# Editing an antibody Fv against UPF0102 protein HN659_05780

A tryptophan, with a lysine right beside it, marked the site on the target, the gammaproteobacterial UPF0102 protein HN659_05780. The pair sat where a strand gave way to a loop, and a helical face supplied most of the remaining surface. Every structure and outcome here came from prediction, and no binding was measured.

Target: MTTQEAGRQAEARAENFLLKKGFSTVNRNYSWKTGEIDLIMEKKDLLVFVEVRLRQNSDYGSGADSVTYSKQTKIINTAKRYLQTSGHKWKSYRFDVVSIGKQIDWIPGAFTLD

Starting Fv: VH: DVQLQESGPSLVKPSQTLSLTCSVTGDSVSRHFWSWIRKFPGNRLEYMGYVEKEGNAYYNPSLKSRISITRDTSKNQYYLDLNSVTTEDTATYYCANLPDGYWGQGTLVTVSA VL: DIVLTQSPATLSVTPGNSVSLSCRASQSIRASLHWYQQKSHESPRLLIKYADELESGIPSRFRGRGRGTRFRLSINSVETEDFGMYFCQQSSSPLDTFGGGTKLEIK

Predicted structure:
Amino acid sequence: MTTQEAGRQAEARAENFLLKKGFSTVNRNYSWKTGEIDLIMEKKDLLVFVEVRLRQNSDYGSGADSVTYSKQTKIINTAKRYLQTSGHKWKSYRFDVVSIGKQIDWIPGAFTLD
Amino acid sequence: DVQLQESGPSLVKPSQTLSLTCSVTGDSVSRHFWSWIRKFPGNRLEYMGYVEKEGNAYYNPSLKSRISITRDTSKNQYYLDLNSVTTEDTATYYCANLPDGYWGQGTLVTVSA
Amino acid sequence: DIVLTQSPATLSVTPGNSVSLSCRASQSIRASLHWYQQKSHESPRLLIKYADELESGIPSRFRGRGRGTRFRLSINSVETEDFGMYFCQQSSSPLDTFGGGTKLEIK
Repeated sequence: MTTQEAGRQAEARAENFLLKKGFSTVNRNYSWKTGEIDLIMEKKDLLVFVEVRLRQNSDYGSGADSVTYSKQTKIINTAKRYLQTSGHKWKSYRFDVVSIGKQIDWIPGAFTLD
Repeated sequence: DVQLQESGPSLVKPSQTLSLTCSVTGDSVSRHFWSWIRKFPGNRLEYMGYVEKEGNAYYNPSLKSRISITRDTSKNQYYLDLNSVTTEDTATYYCANLPDGYWGQGTLVTVSA
Repeated sequence: DIVLTQSPATLSVTPGNSVSLSCRASQSIRASLHWYQQKSHESPRLLIKYADELESGIPSRFRGRGRGTRFRLSINSVETEDFGMYFCQQSSSPLDTFGGGTKLEIK
């Protein structure tokens, strides 16, 4: 199947995984001029911005699966826009990475604002 | 590929409204963020504002009382209206999509009595 | 407002030599810094986005680096077509801002 279809399936798998961890979906594929956020999930007073990666299984722990500094910047800027316009109050927020492959690798708090 | 083309008057009198059109081909004006930028004599660039995918516009605070950015999706165009111009508004005006690096050719607008 | 300060204002170079242009932001913009070239009577041309991502069709002699508040654009072995104005632009705030530019001219 297409690369685009595989990406959509990976996002659905990541969402279902996090739902089973007790999160609720707030938004999917939120975009602004600064970039895109694959999933926005919440649990109690925690809001989580999730980057979903489709794992190629080529070189574990390599830069191929990591979120580059520029990609982190795009996600952070887009998340700031979301918070500015949402009108909701969360006590804390976090940026997670979910890598989808033969298994699901969840990295809570994979990066921060600074 | 995406192309942008500015059109409108090259000369506007003080106190009048400067009105420009950007015609977009190769993409839909409803899909992206579309900006107006101007370049003053002396090479200073100023970001004037943009219109977003849902049609809301956002403006540089220094221009907010005078500027309007709108679009017409059926014509695949978006527009700049700058009210109450002065000679200090003389500049080359560009329409652009900055995230993807698409710019129009620019149109020089001179404000002169 | 996020102010971008470019230096030097003018840079004279003999073709074949290498140069480096600076852009400093008044507060951290992480990687939200983009570089444009503008030649006389032309539209700005995007060279590099997000500090170090080279745009398609831009020669590899152009390289960007930096993060936070300090950024540089390097041009290895300047060619005659490289002369013109260079601008940095940030997209960290809701409204983008531009630096004052660096003029690259033939020595």

Numbering runs sequentially along each chain. Binder residues are marked heavy or light, and unmarked residues are the target's. At the start, the heavy chain lay mainly against W32 and K33, while the light chain covered the helical face from Y69 to N77 and also reached K33. Each candidate was built on the incumbent, the best design up to then, and compared with it.

## Light R30->L

Light R30, in CDR-L1, lay against Y69, T73 and I76 and hydrogen-bonded to Q72, T73 and the L113 backbone. With leucine, predicted affinity fell, and the starting design stayed. The candidate could not be placed reliably. Leucine may have been too short or too branched to follow the helix.

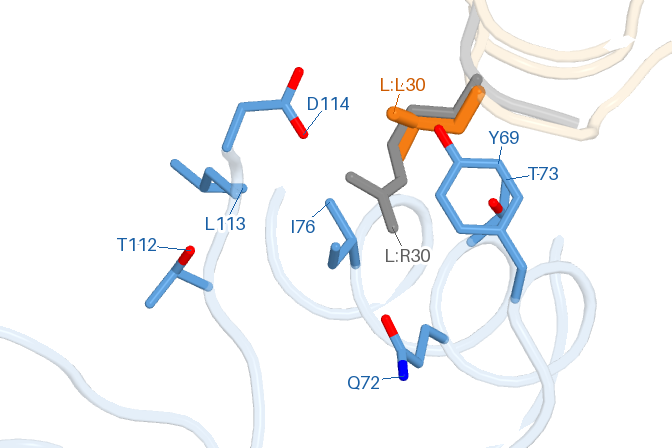
Light R30->L laid onto the earlier pose near Y69, T73 and I76, with the old side chain gray, the new one orange and target residues blue. Dashes in these pictures mark polar contacts in a single prediction; the discussion ignores those that don't recur across predictions.

## Heavy F33->L

Heavy F33, in CDR-H1, rested against W32 and K33. Leucine was predicted to be detrimental to binding and was dropped. No dependable pose emerged, suggesting that a hydrophobic side chain could not simply stand in for a flat ring.

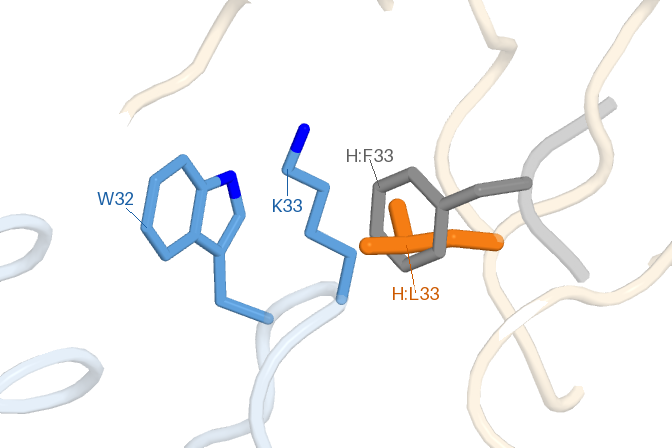
Heavy F33->L beside W32 and K33.

## Light R30->M

This edit exchanged the arginine, with its helix packing and hydrogen bonds, for methionine. The modelled interaction was favoured, and the candidate became the incumbent. Light M30 kept the packing on Y69, T73 and I76 without the hydrogen bonds, and light Y50 picked up T73. Arginine's useful part had probably been its long, unbranched stem, which methionine mimicked without a charge to desolvate.

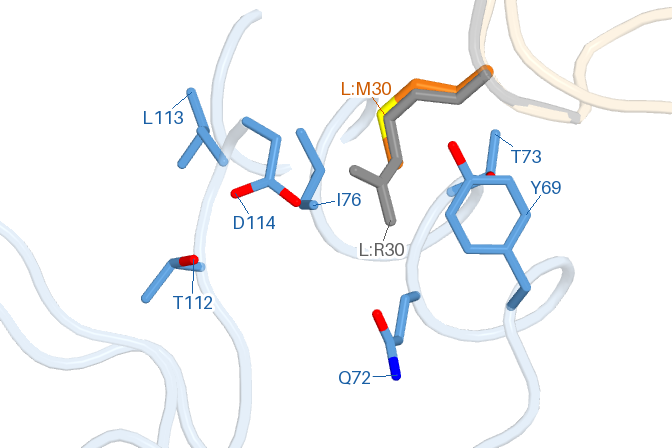
Light R30->M near Y69, Q72, T73 and I76.

## Light S93->Q

Light S93, in CDR-L3, only grazed K33. With glutamine, the complex was expected to be about as stable as before, so serine stayed. The longer side chain found no lasting partner, and light Y50 lost its T73 contact at no evident cost.

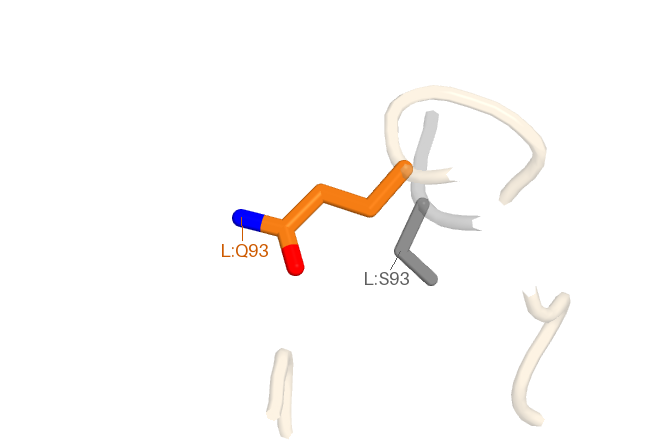
Light S93->Q, with no target residue close enough to draw.

## Light Y50->L and light D96->G

Light Y50, in CDR-L2, hydrogen-bonded to the T34 backbone and leaned on T73 and K74, while light D96, in CDR-L3, formed a salt bridge with K33. The computed verdict on replacing both was a large loss, and the incumbent held. The pose became uncertain. A ring and a charge had gone together, so the blame could not be divided.

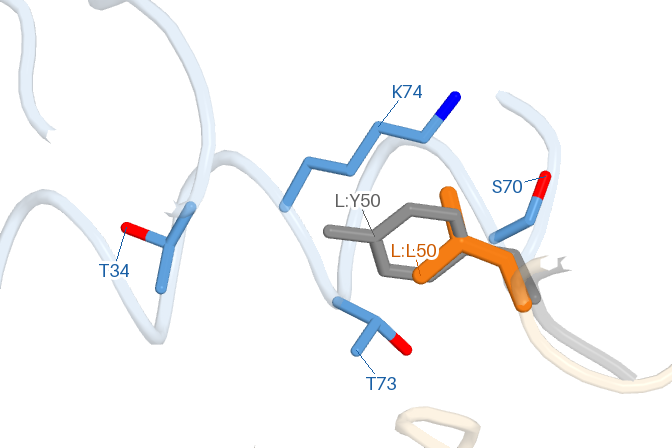
Light Y50->L laid onto the earlier pose near T34, T73 and K74.

## Heavy F33->I and light S92->P

Heavy F33 covered W32 and K33, and light S92, in CDR-L3, just brushed N77. Predicted affinity dropped sharply, and neither edit was kept. There was no trustworthy pose to inspect. Losing the ring and constraining the loop backbone with proline were both plausible causes.

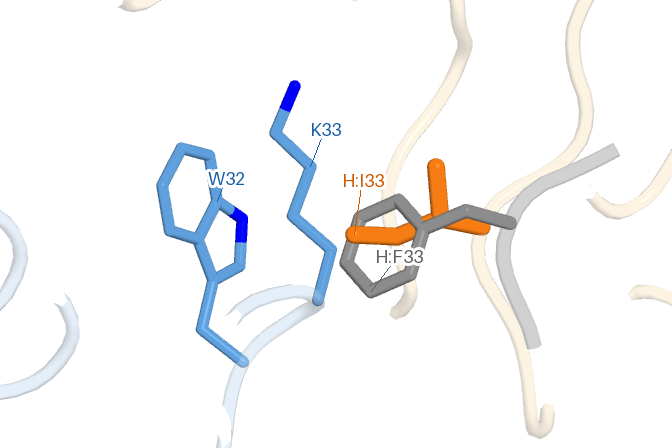
Heavy F33->I beside W32 and K33.

## Heavy R31->K and light M30->L

Heavy R31, in CDR-H1, had no persistent contact, whereas light M30 lay on Y69, T73 and I76. The pair was predicted to be very detrimental and was discarded. The Fv found no clear placement. Leucine's earlier showing here made it the likelier culprit, though the lysine was never tested alone.

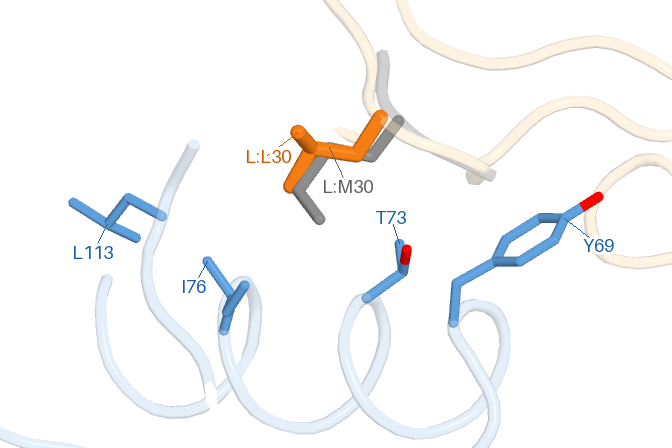
Light M30->L near Y69, T73 and I76.

## Light D96->Q

This time the salt-bridge partner of K33 was changed by itself. Under glutamine, the modelled interaction was strongly disfavoured, so aspartate remained. No convincing pose survived. Glutamine is polar but neutral and longer, which suggested that K33 needed a well-placed negative charge.

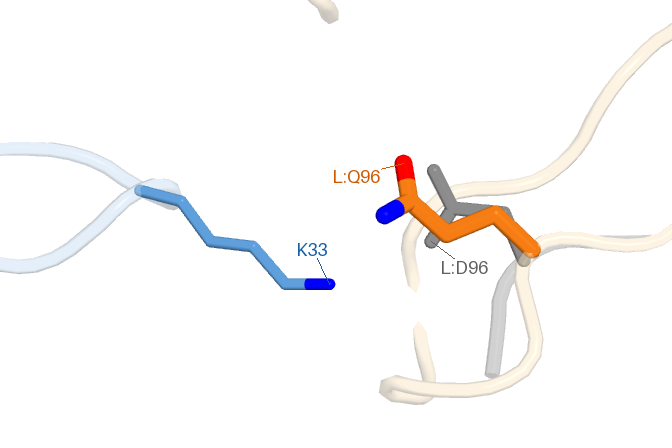
Light D96->Q laid onto the earlier pose beside K33.

## Heavy F33->I and light Y50->F

Heavy F33 contacted W32 and K33, and light Y50 contacted T34, T73 and K74. With both edits, the complex was predicted to be less stable, and the incumbent stood. Heavy I33 still reached W32 and K33, but light F50, lacking the hydroxyl, lost the T34 hydrogen bond and touched only K74. Either edit could have accounted for the decline.

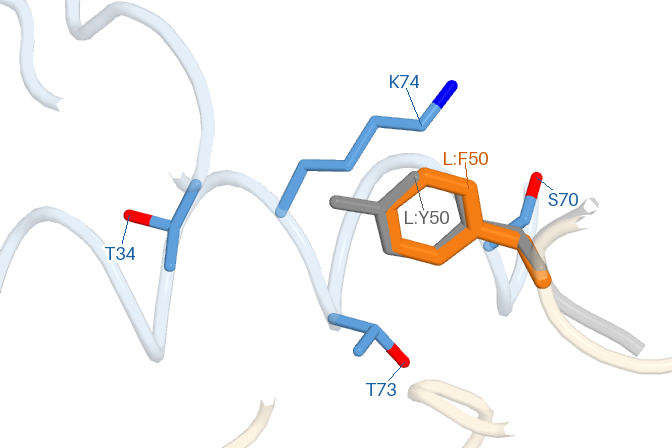
Light Y50->F near T34, S70, T73 and K74.

## Heavy F33->N

Here the ring against W32 and K33 became a small amide. The computed verdict was a large loss, and phenylalanine stayed. The pose was unresolved, probably because asparagine offered little nonpolar surface to the indole or the lysine's stem.

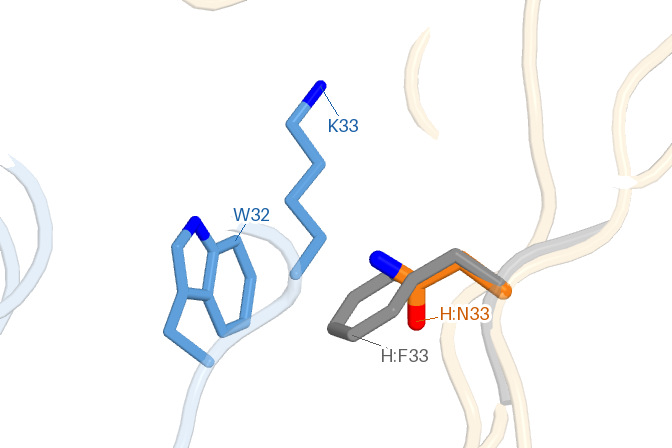
Heavy F33->N laid onto the earlier pose beside W32 and K33.

## Light Y50->P

Proline replaced the tyrosine that spanned T34, T73 and K74. Predicted affinity fell steeply, and the edit was rejected. No reliable pose was found. Proline lacked tyrosine's reach and may also have distorted CDR-L2.

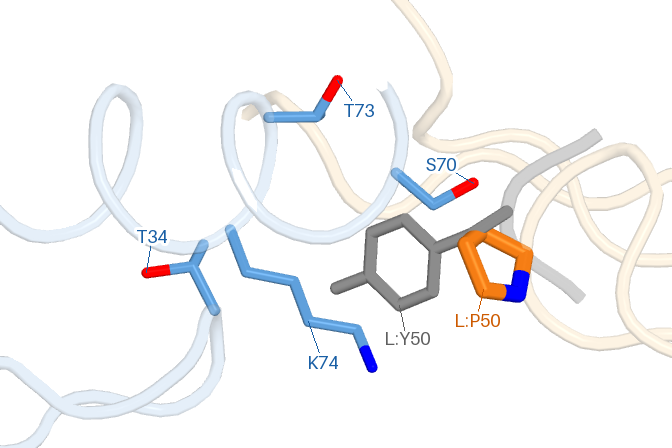
Light Y50->P near T34, T73 and K74.

## Heavy E52->D and heavy K53->L

In the incumbent's CDR-H2, heavy E52 touched W32 and formed a salt bridge with R81, while heavy K53 hydrogen-bonded to S31. Together the edits were predicted to be highly detrimental, and both were dropped. The placement became doubtful. The shorter acid may have fallen short of R81, and leucine's side chain could not hydrogen-bond, but the effects were not separated.

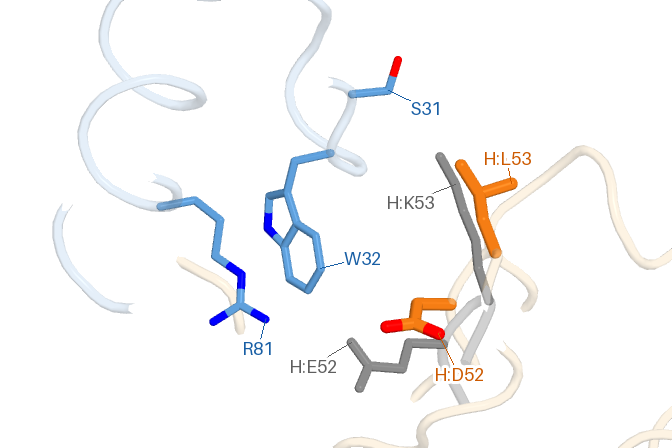
Heavy E52->D and heavy K53->L near S31, W32 and R81.

## Light S92->I

Light S92 made only glancing contact with N77. Under isoleucine, the modelled interaction was strongly disfavoured, and serine was retained. No credible pose came out, and so slight a contact did not explain the loss. Crowding or a changed loop shape was possible.

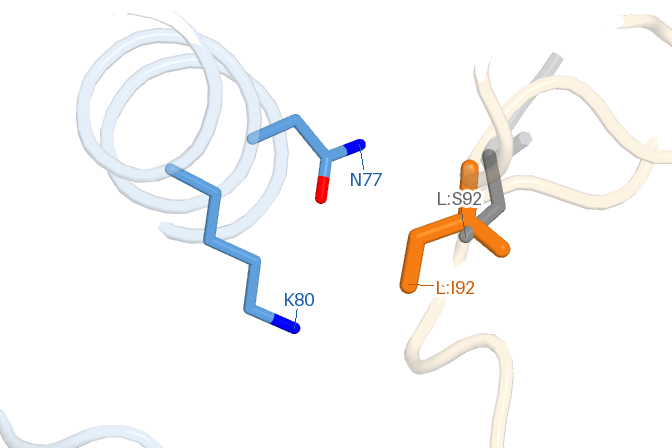
Light S92->I near N77 and K80.

## Heavy Y58->E

Heavy Y58, in CDR-H2, had hydrogen-bonded to R81 at the start but had no stable contact in the incumbent. With glutamate, the complex was predicted to be more stable, and this candidate took over. Heavy E58 formed a salt bridge with R81, apparently turning an idle position into a complement for the arginine's charge.

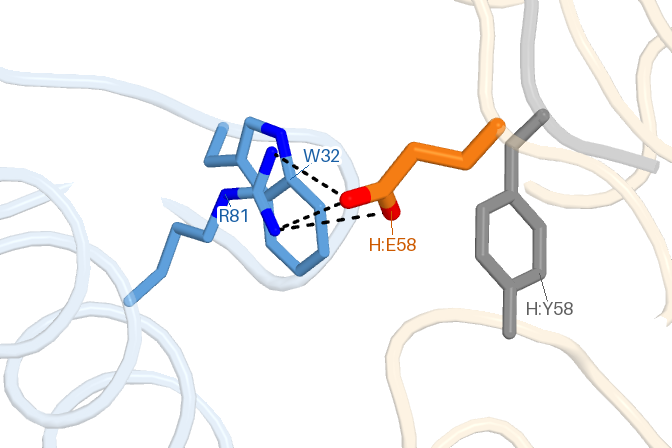
Heavy Y58->E near W32 and R81.

## Light S91->N and light P94->A

In CDR-L3, light S91 skimmed T34 and N77, while light P94 rested on W32 and hydrogen-bonded to K33 through its backbone. The computed verdict was a large gain, and both edits passed into the incumbent.

The new residues made much the same contacts as the old. Elsewhere, however, heavy Y50 gained a hydrogen bond to W32 and packing on K33, and the light S93 backbone bonded to K33, while light A31 lost S70. The loop may have settled more closely around W32 and K33, though neither edit could be credited alone.

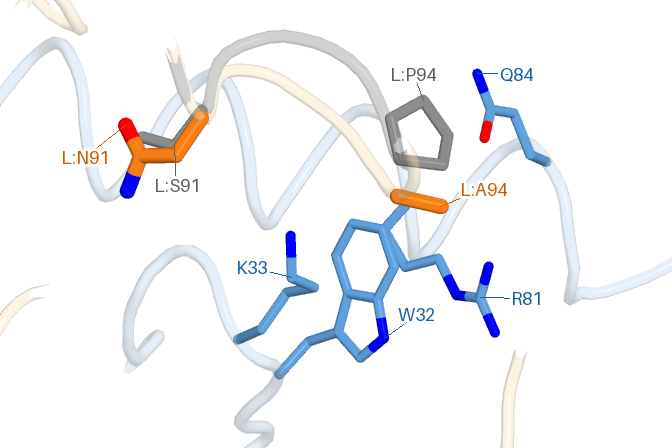
Light S91->N and light P94->A near W32, K33 and R81.

## Light M30->Y

Light M30 still lay along Y69, T73 and I76. With tyrosine, predicted affinity went down, so methionine stayed. The ring kept T73 and I76, reached L113 and hydrogen-bonded to K80, but left Y69. Light A31 also lost Y69, although light R67 gained a hydrogen bond to it. The new contacts seemingly did not repay the lost packing.

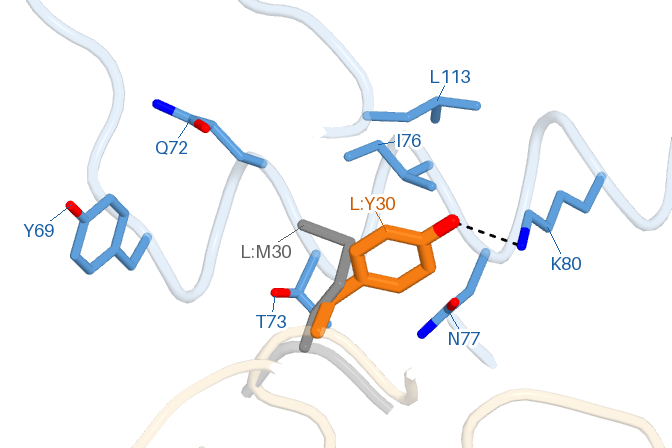
Light M30->Y near Y69, T73, I76, K80 and L113.

## Heavy F33->Y

This edit added a hydroxyl to the ring facing W32 and K33. It was predicted to be roughly neutral for binding, and the incumbent remained. Tyrosine kept both contacts, consistent with the ring doing the work.

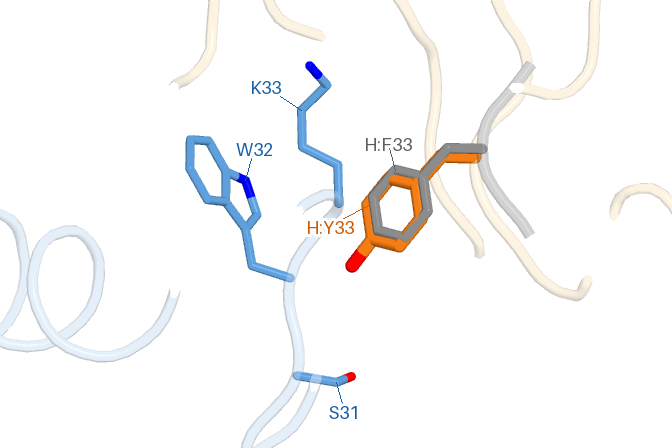
Heavy F33->Y near S31, W32 and K33.

## The resulting design

The best design carried heavy Y58->E with light R30->M, S91->N and P94->A. Its interface was modelled with confidence, and it was predicted to be far better than the start.

Final Fv: VH: DVQLQESGPSLVKPSQTLSLTCSVTGDSVSRHFWSWIRKFPGNRLEYMGYVEKEGNAEYNPSLKSRISITRDTSKNQYYLDLNSVTTEDTATYYCANLPDGYWGQGTLVTVSA VL: DIVLTQSPATLSVTPGNSVSLSCRASQSIMASLHWYQQKSHESPRLLIKYADELESGIPSRFRGRGRGTRFRLSINSVETEDFGMYFCQQNSSALDTFGGGTKLEIK

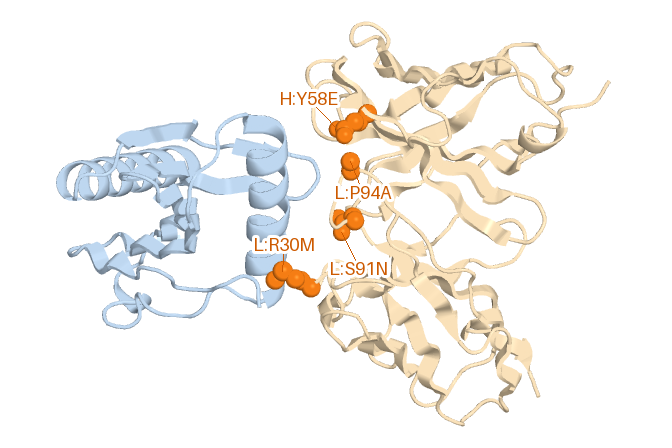
The final complex, with the target pale blue, the binder pale orange and side chains that differ from the start as orange spheres.

## What the target wants

Around W32 and K33, the predictions favoured an aromatic ring at heavy 33 and aspartate at light 96, supported by heavy Y50 and the CDR-L3 backbone. They favoured light N91 and A94 as a pair, and glutamate at heavy 58 to meet R81.

On the helical face, they favoured a flexible, unbranched, nonpolar side chain at light 30, lying across Y69, T73 and I76. Tyrosine at light 50, against S70 and K74 in the final model, was never bettered. Light A31, S32, E53 and R67 also held this face but went untested.

The predictions argued against leucine or tyrosine at light 30, losing the ring at heavy 33, neutralising light 96, proline at light 50, isoleucine at light 92, and combining heavy D52 with heavy L53.